# Reading a Nanobody Interface on a Bacterial Methyltransferase

Target, ubiquinone biosynthesis O-methyltransferase from Bacillaceae (possibly one domain of it): MVYNKMAGVYDRFMENAPYDQWTSFTKELLTIYQPNPNAIIDLGCGTGQITLLLAKLGFEMTGVDFASDMLSIAQQRASEENIAVQWIQQDLNALETGKTYDVAISYCDVMNYITKEDELQQVFSNVYQTLSKEGLFLFDVHAISYVENDLQDNTFSEMYEDMGYVWFCDAGTYHGEMYHDMTFFVKDKEQYERFDEQHHQRTFPTKDYLTWLRNVGFDIIGICSDFDTTFISPEQADQSQRIFIICRK

Binder, the starting nanobody: QVQLQESGGGLVQPGGSLRLSCAASGLSGGLGRASWYRQAPGKERELVATTSPNGVYTQYADSVKGRFTISRDNAKNTVSLQMNSLKPEDTAVYYCNLQVVRFGGSDDYWGQGTQVTVSS

Folding the sequences together gives this model.
């Protein structure tokens, strides 16, 4: 009941999300570094927006998410568009799919939801194991300076004719740590329904990500920021907003 | 729907001052990072000054440090740039940039620009 209305709210607020930028970025990098992948896995796929855009480009897609209600929406969306995608409900800490993939992606700051260093390294290890030899891992995170300067201790809101939200972003105990406290209001006839969400995220300096990926066994191909496919240094990435890390098994 | 309108540009002598203002309208919610950029003829647009959503963090290009001050008034949805000790090399079209942080990402909005000419 709440999940059905939350799904509609989610899609309306996400209507300005630049999903086509993620897909264009991915296609450009795959053309260079993994031009003919047999299988791609989308880790933390949510309602399947990016997964389906890539499937429409001809890639064989698998979507993984912990949230069964998100996967139900993703499956319905795929069915309505007549697109076949395998959907798997799993926690990334316990990722086991029974096959390997030529490419793993994890976009929209999914990796920032893993707030403990040892858990993040375990997830990187699980991704490494799910990749074929020479497989590619691409993911994004918020840059540490963006979190600390622009997000922490700020309040954001949007108001539309029949819906709105207030979003508090509070710093946590650790550098790069955030607690997102969000209240949504959706007009239903003459009343508003309230939905509350809390999200916990943490980002790390770019060099820490690189160290942990190398410790798992990845080779770092490059670092990009803000959907620009030009490679930059870890120091430049820390001063951006959204960092993409591209690495190879 | 979101629109940014710059004002305050014009012709000024070297050593003079101008104050640019950027007013945002059509906003459905909160503001994010606000910045001033400039573009001289034949050059690429460059960052001049930026301020975080709450105004605590500010940053300036080296060429304007100590002469320019960025400020914001979130109650009025305005961002200002006080430009003192102006030099001919400050001649450019100045653009207001506003990030609007939204659920699911942020959007960038730009004004149409205001001309600043420092005549020697």
């Amino acid at each position: 009941m709440v999940y059905n209305k939350m799904a509609g709210v989610y899609d309306r607020f996400m209507e300005n999300a630049p999903y086509d930028q993620w897909t264009s970025f991915t296609k450009e990098l795959l053309t260079i570094y993994q031009p003919n992948p047999n299988a791609i896995i989308d880790l933390g796929c949510g309602t399947g927006q990016i997964t389906l855009l890539l499937a429409k480009l001809g890639f064989e897609m698998t979507g993984v998410d912990f949230a069964s209600d998100m996967l139900s929406i993703a499956q319905q969306r795929a069915s309505e568009e007549n697109i076949a995608v395998q959907w798997i409900q799993q926690d990334l800490n316990a990722l086991e799919t029974g096959k390997t993939y030529d490419v793993a992606i994890s976009y929209c700051d999914v990796m920032n939801y893993i707030t403990k260093e040892d858990e993040l390294q375990q997830v990187f290890s699980n991704v490494y194991q799910t990749l074929s030899k020479e497989g590619l891992f691409l993911f994004d995170v918020h840059a540490i300076s963006y979190v600390e300067n622009d997000l922490q201790d700020n309040t954001f809101s949007e108001m539309y004719e029949d819906m709105g939200y207030v979003w508090f972003c509070d710093a946590g105990t650790y550098h790069g740590e955030m607690y997102h406290d969000m209240t949504f209001f959706v007009k239903d006839k003459e009343q508003y329904e309230r939905f509350d969400e809390q999200h916990h995220q943490r980002t790390f300096p770019t060099k820490d990500y690189l160290t942990w990926l190398r410790n798992v066994g990845f080779d770092i191909i490059g670092i990009c920021s803000d959907f620009d496919t030009t490679f930059i240094s870890p120091e430049q990435a820390d001063q951006s907003q959204r960092i993409f890390i591209i690495c190879r098994k | 729907q979101v629109q940014l309108q710059e004002s305050g540009g014009g012709l000024v002598q070297p050593g003079g001052s101008l104050r640019l203002s950027c007013a945002a309208s059509g906003l459905s919610g909160g503001l994010g990072r606000a910045s001033w950029y400039r573009q001289a003829p034949g050059k690429e647009r460059e960052l001049v000054a930026t301020t975080s959503p709450n105004g605590v963090y500010t940053q300036y290009a080296d060429s304007v440090k100590g002469r320019f001050t960025i400020s914001r008034d979130n109650a009025k949805n305005t961002v200002s740039l006080q430009m003192n000790s102006l030099k001919p090399e400050d001649t450019a079209v100045y653009y207001c940039n506003l990030q609007v942080v939204r659920f699911g990402g942020s959007d960038d909005y730009w004004g149409q620009g205001t001309q600043v000419t420092v005549s020697s």

Enzymes of this kind transfer a methyl group to their substrate. Binder residues are numbered straight along the chain, not by an antibody scheme. The structures and the changes in binding described here all come from a computational model that scores predicted interfaces; nothing was measured.

## The site

The nanobody was modelled against a surface built from helices, strands and loops of the target. One part is acidic, with D150 on a helix and E158 on a strand. Another is greasy and aromatic, and includes Y10, F13, M14, Y165, M182 and F184. Between these characters lies a polar stretch around D153 and N154.

In the starting design, all three CDRs took part. In CDR1, the backbones of S28 and G30 hydrogen-bonded to the backbones of target M159 and S157, while R33 formed a salt bridge with target D150. In CDR2, P53 packed against target D150, N154 and F156, N54 met target N154, and Y57 rested on target N149. In CDR3, Q99 hydrogen-bonded to target Q241, V101 lay against target F156 and W167, R102 paired with target E158, and F103 sat among the greasy residues. This was the first baseline. Each design below was compared with the baseline of its moment.

## R102P

As a result of R102P, predicted affinity decreased sharply. In the baseline, the CDR3 arginine packed against target E158 and formed a salt bridge with it. The model settled on no reliable position for the proline, so its contacts cannot be read. A likely reason for the drop is that proline carries no charge to pair with the acidic E158. The baseline kept R102.

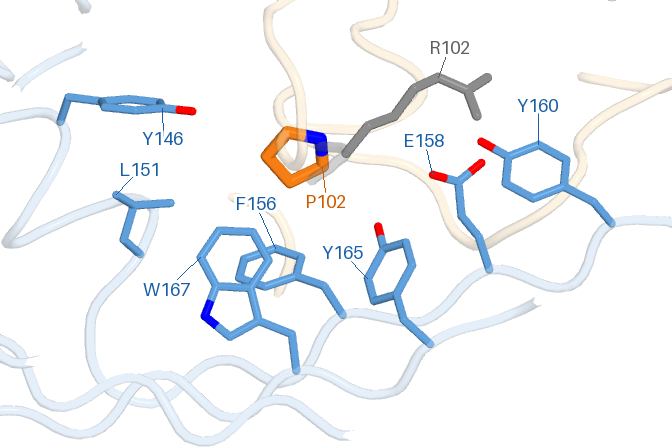
R102P in close-up, with the old side chain in gray, the new one in orange and target residues Y146, L151, F156, E158, Y160, Y165 and W167 in blue. The close-ups each come from a single predicted structure, whose polar contacts are dashed; the discussion ignores those that don't recur across predictions.

## Q99L/G104S

With Q99L/G104S, the binder was predicted to hold the target more firmly. Both mutations lie in CDR3. Q99 had hydrogen-bonded to target Q241; L99 packed against that residue instead. G104 had made only marginal contact with target M14, A17 and P18, whereas S104 packed against M14 and A17. Elsewhere, the side chain of S28 gained a hydrogen bond to target E158, and V101 reached target Y146 and L151. The added packing may have helped, since serine has a side chain and glycine has none, but the two mutations were not separated. Both were carried forward in the new baseline.

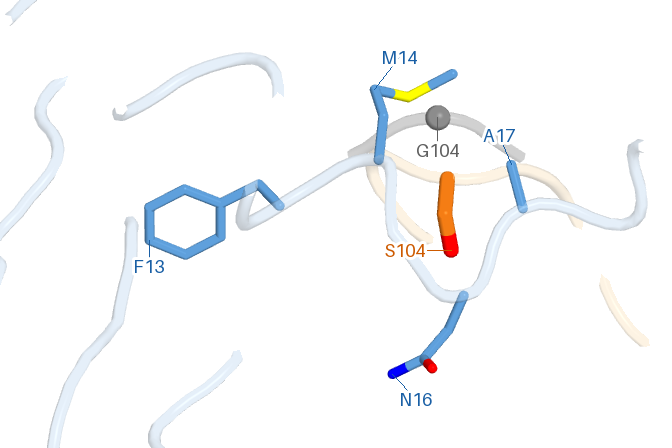
G104S in close-up, with target residues F13, M14, N16 and A17.

## G29W/N54R

The predicted effect of G29W/N54R on binding was strongly negative. G29, in CDR1, had lightly touched target S157. N54, in CDR2, did more: its side chain hydrogen-bonded to N154 and to the backbone of D153 on the target, and its own backbone also bonded to N154. Neither new side chain was placed with confidence. Both replacements are much bulkier than the originals and may have been hard to fit, though the pair does not show which one did the damage. Neither was kept.

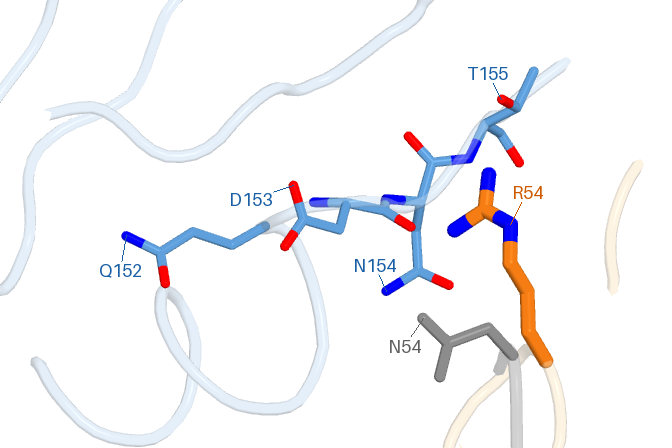
N54R in close-up, laid onto the earlier design's pose, with target residues Q152, D153, N154 and T155.

## R33L/P53W

R33L/P53W is worth a look, because it was predicted to leave binding about where it was. R33, in CDR1, had packed against target D150 and formed a salt bridge with it. L33 gave up the charge pairing but packed against target N149 and D150, and its backbone hydrogen-bonded to D150. In CDR2, P53 had packed against target D150 and N154; W53 covered those two and D153. Other bonds were exchanged: S28 lost its bond to target E158, and N54 lost its bonds to D153 and N154, while G29 and L31 gained backbone bonds to S157 and N154. New packing may have offset the lost polar contacts. The baseline retained R33 and P53.

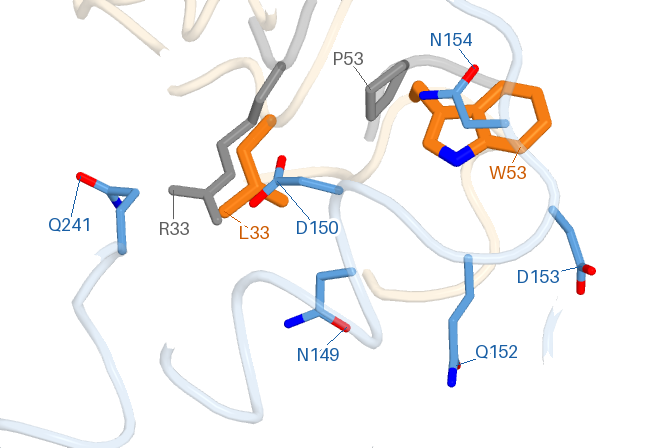
R33L and P53W in close-up, with target residues N149, D150, Q152, D153, N154 and Q241.

## R102A

According to the prediction, the R102A variant bound the target far worse than the baseline. The baseline arginine packed against target E158 and paired with its charge. A102 made only marginal contact with target E158, Y165 and W167. Alanine is small and uncharged, so the loss of the salt bridge probably explains much of the fall. R102 stayed in place.

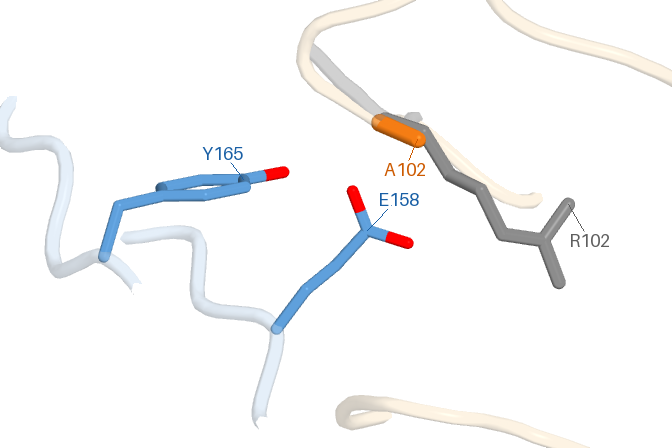
R102A in close-up, with target residues E158 and Y165.

## Y57H/R102N

As a result of Y57H/R102N, predicted affinity decreased. At position 57, in CDR2, histidine packed against target N149 just as tyrosine had. At position 102, asparagine lost the salt bridge with target E158 and only grazed E158, Y165 and W167. Asparagine is polar but uncharged, so it cannot replace arginine's charge pairing. That makes R102N the likelier culprit, though the pair does not prove it. Neither mutation was adopted.

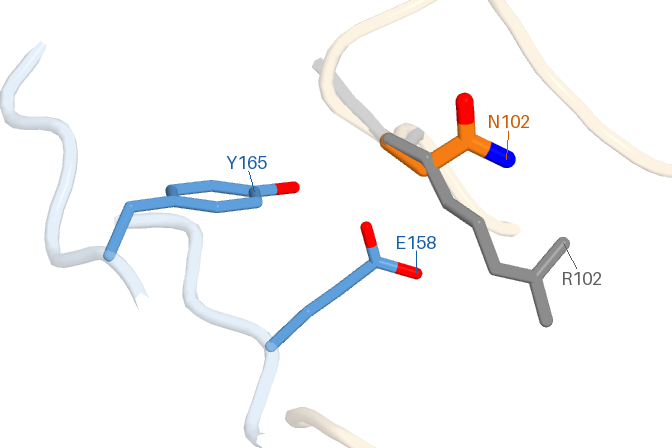
R102N in close-up, with target residues E158 and Y165.

## F103W

With F103W, the binder was predicted to hold the target about as firmly as before. The CDR3 phenylalanine had packed against target Y10, F13, M14, Y165, M182 and F184, and its backbone hydrogen-bonded to Y165. W103 kept that backbone bond and the packing on Y165 and M182, but exchanged the other partners for W167, H180 and H199. S28 lost its bond to target E158, and V101 lost its packing on Y146 and L151. Tryptophan is also large and aromatic, which may be why the new set of contacts served about as well. The baseline kept F103.

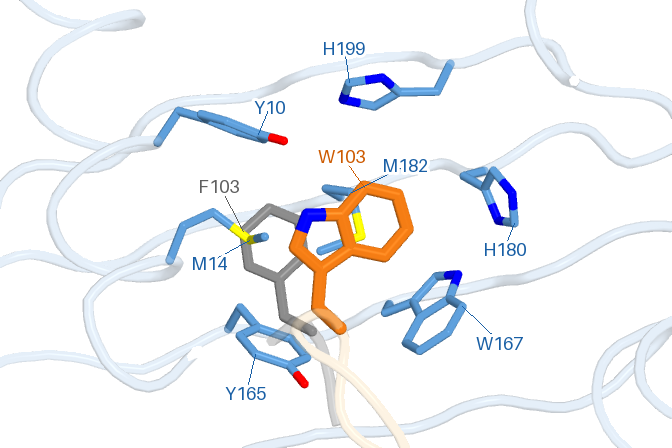
F103W in close-up, with target residues Y10, M14, Y165, W167, H180, M182 and H199.

## N54L/F103L

The predicted effect of N54L/F103L on binding was strongly negative. N54's hydrogen bonds to target D153 and N154 disappeared, leaving L54 with marginal contact to both. L103 still packed against target F13, Y165 and F184, and its backbone bonded to E158 and Y165, but it no longer packed on Y10, M14 or M182. Leucine's side chain cannot form hydrogen bonds, which fits the loss at position 54. The share owed to each mutation is unknown, and neither was carried forward.

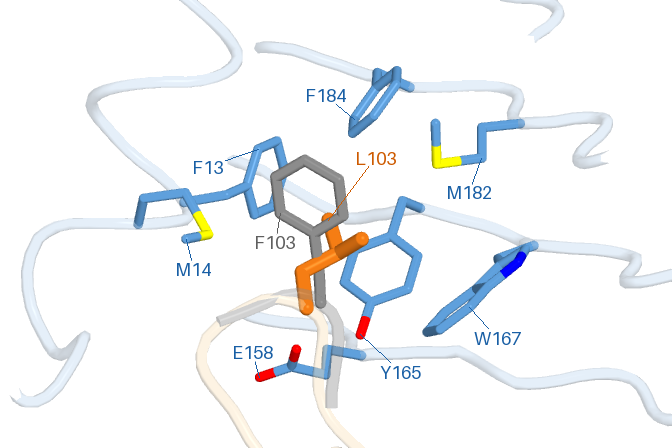
F103L in close-up, from the design that also carried N54L, with target residues F13, M14, E158, Y165, W167, M182 and F184.

## N54R/F103L

N54R/F103L is worth a look, because it was predicted to impair binding badly. Here R54 kept a side-chain hydrogen bond to the backbone of target D153 and packed against N154, but both of N54's hydrogen bonds to N154 were gone. L103 packed against target F13, M14, Y165 and F184, with backbone bonds to E158 and Y165. The missing bonds to N154 may have contributed, yet F103L came along too, so the cause stays open. The baseline was unchanged.

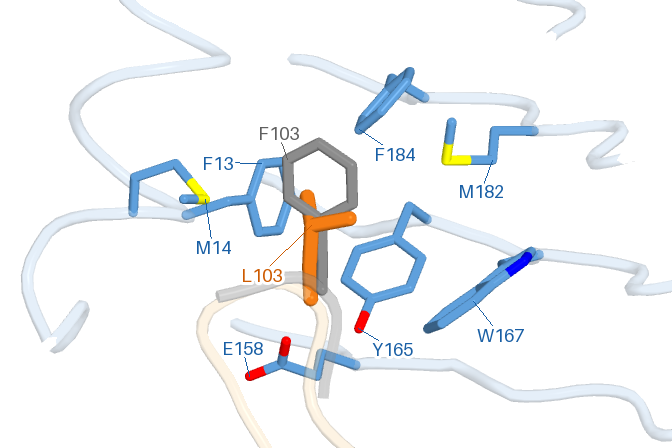
F103L in close-up, from the design that also carried N54R, with target residues F13, M14, E158, Y165, W167, M182 and F184.

## N54D

According to the prediction, the N54D variant bound the target worse than the baseline. This mutation was made alone. N54 had hydrogen-bonded to target D153 and N154; D54 only brushed against N154. L99 gained packing on target Y146 and D150, and S106 on Y146, while Y57 lost N149 and V101 lost Y146. The drop is consistent with losing the hydrogen bonds to N154, which the new packing apparently did not repay. N54 remained.

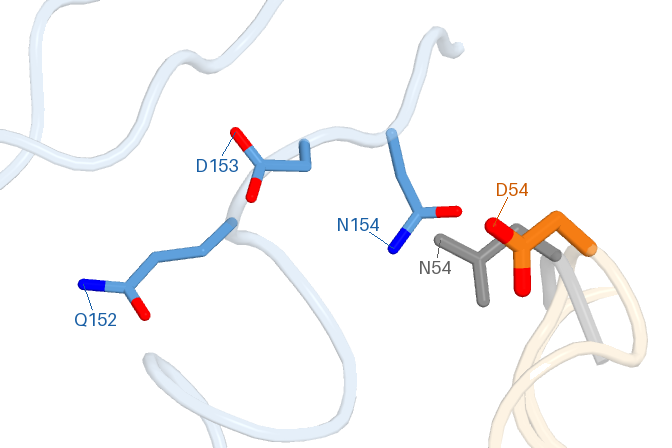
N54D in close-up, with target residues Q152, D153 and N154.

## G29K/R33S

As a result of G29K/R33S, predicted affinity decreased sharply. Both positions are in CDR1. K29 packed against target S157, which G29 had barely met. S33 replaced the salt bridge to target D150 with a hydrogen bond. L99 gained packing on target Y146, and S28 lost its bond to E158. Serine is too small and neutral to stand in for arginine, but R33L had also removed the salt bridge without a predicted penalty in its own pairing. The contacts therefore do not settle the cause. Neither mutation was kept.

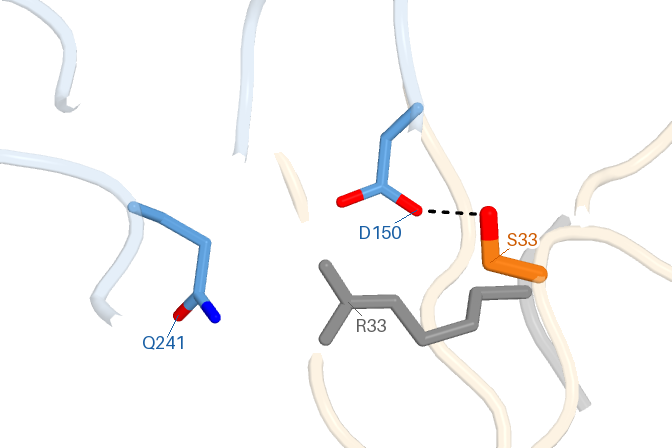
R33S in close-up, with target residues D150 and Q241.

## V101I

With V101I, the binder was predicted to hold the target more firmly. V101, in CDR3, had packed against target Y146, L151, F156 and W167, and I101 packed against the same four. Nearby, L99 gained packing on Y146. Isoleucine is slightly larger than valine and equally greasy, so it may simply fill this hydrophobic spot better. I101 joined the baseline.

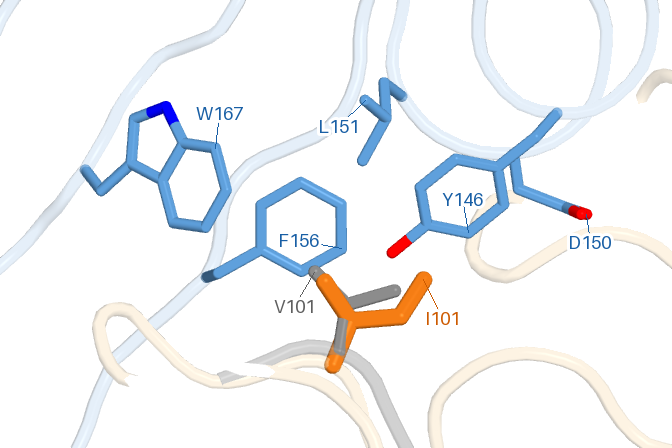
V101I in close-up, with target residues Y146, D150, L151, F156 and W167.

## S52A/Y57S

The predicted effect of S52A/Y57S on binding was negative. Both residues are in CDR2. S52 had made marginal contact with target N149 and D150, and A52 kept only the touch on N149. Y57 had packed against N149, while S57 made no lasting contact with the target. Serine is much smaller than tyrosine, so lost packing is a plausible reason, though the mutations were not tested apart. The baseline kept S52 and Y57.

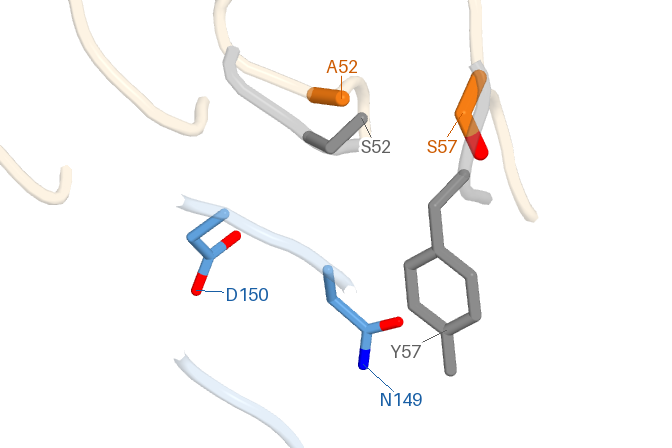
S52A and Y57S in close-up, with target residues N149 and D150.

## L31M/S106P

L31M/S106P is worth a look, because it was predicted to improve binding to the target. Neither L31 in CDR1 nor its methionine replacement made lasting contact with the target. In CDR3, S106 and P106 alike only skimmed target Y146. The one listed change elsewhere was a loss, of S28's packing on E158. The contacts do not explain the gain, nor say which mutation brought it. Both entered the baseline.

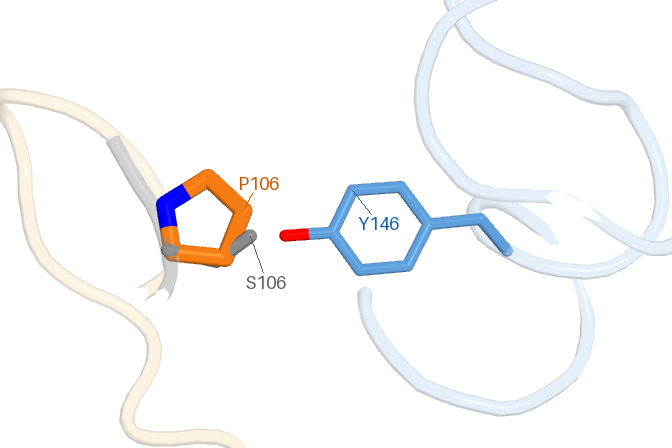
S106P in close-up, with target residue Y146.

## S28T/F103I

According to the prediction, the S28T/F103I variant bound the target about as well as the baseline. T28 preserved S28's contacts: the hydrogen bond to target E158, the backbone bond with M159 and the packing on Y160. I103 packed against target F13, Y165, W167 and F184, and kept the backbone bond to Y165, but lost Y10, M14 and M182. Isoleucine is greasy though not aromatic, which may be enough here. The baseline kept S28 and F103.

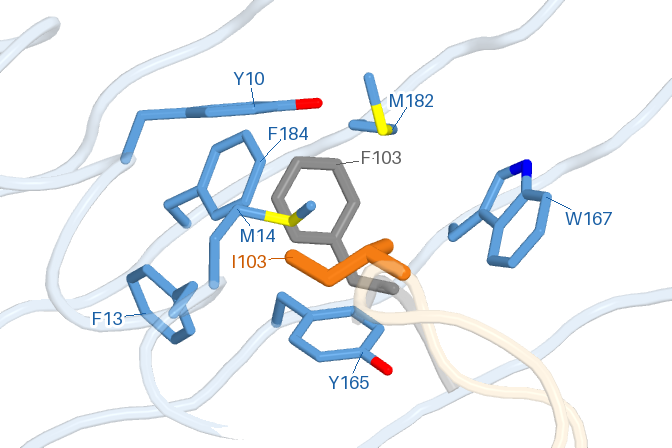
F103I in close-up, with target residues Y10, F13, M14, Y165, W167, M182 and F184.

## The best design

The best design was the L31M/S106P baseline, which also carried Q99L, G104S and V101I. It was predicted to bind far better than the starting nanobody, with a confidently modelled interface.

Best design: QVQLQESGGGLVQPGGSLRLSCAASGLSGGMGRASWYRQAPGKERELVATTSPNGVYTQYADSVKGRFTISRDNAKNTVSLQMNSLKPEDTAVYYCNLLVIRFSGPDDYWGQGTQVTVSS

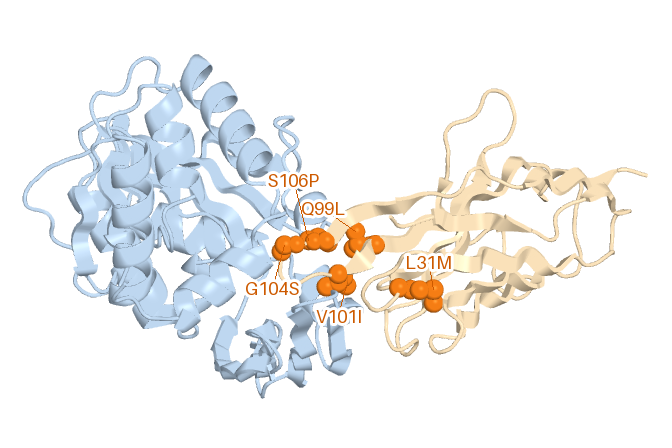
The whole final complex, with the target in pale blue, the binder in pale orange and the side chains that differ from the start as orange spheres.

## What this target wants from a binder

The predictions favor an arginine at position 102, facing target E158. Proline and alanine each cost a great deal alone, and asparagine appeared in a weaker pair. Position 54 favors asparagine, bonded to target D153 and N154: aspartate alone was worse, and arginine and leucine appeared only in pairs that fell sharply.

CDR3 should also offer greasy side chains. Isoleucine at 101 was favored over valine on its own. Position 103 wants a large hydrophobic residue, but not strictly phenylalanine: tryptophan held, as did isoleucine alongside S28T. Leucine there remains unresolved, because it was always paired with a change at N54. Leucine at 99 and serine at 104 were favored together, so their separate worth is unknown.

Other positions call for more caution. Tyrosine at 57 and glycine at 29 are the safer choices, since their replacements appeared only in weaker pairs. R33 is less clear: its salt bridge to target D150 looks useful, yet leucine was tolerated alongside P53W. Methionine at 31 and proline at 106 were favored as a pair, for reasons the contacts do not show. Above all, the predictions advise against removing the charge at 102 or giving up the hydrogen bonds at 54.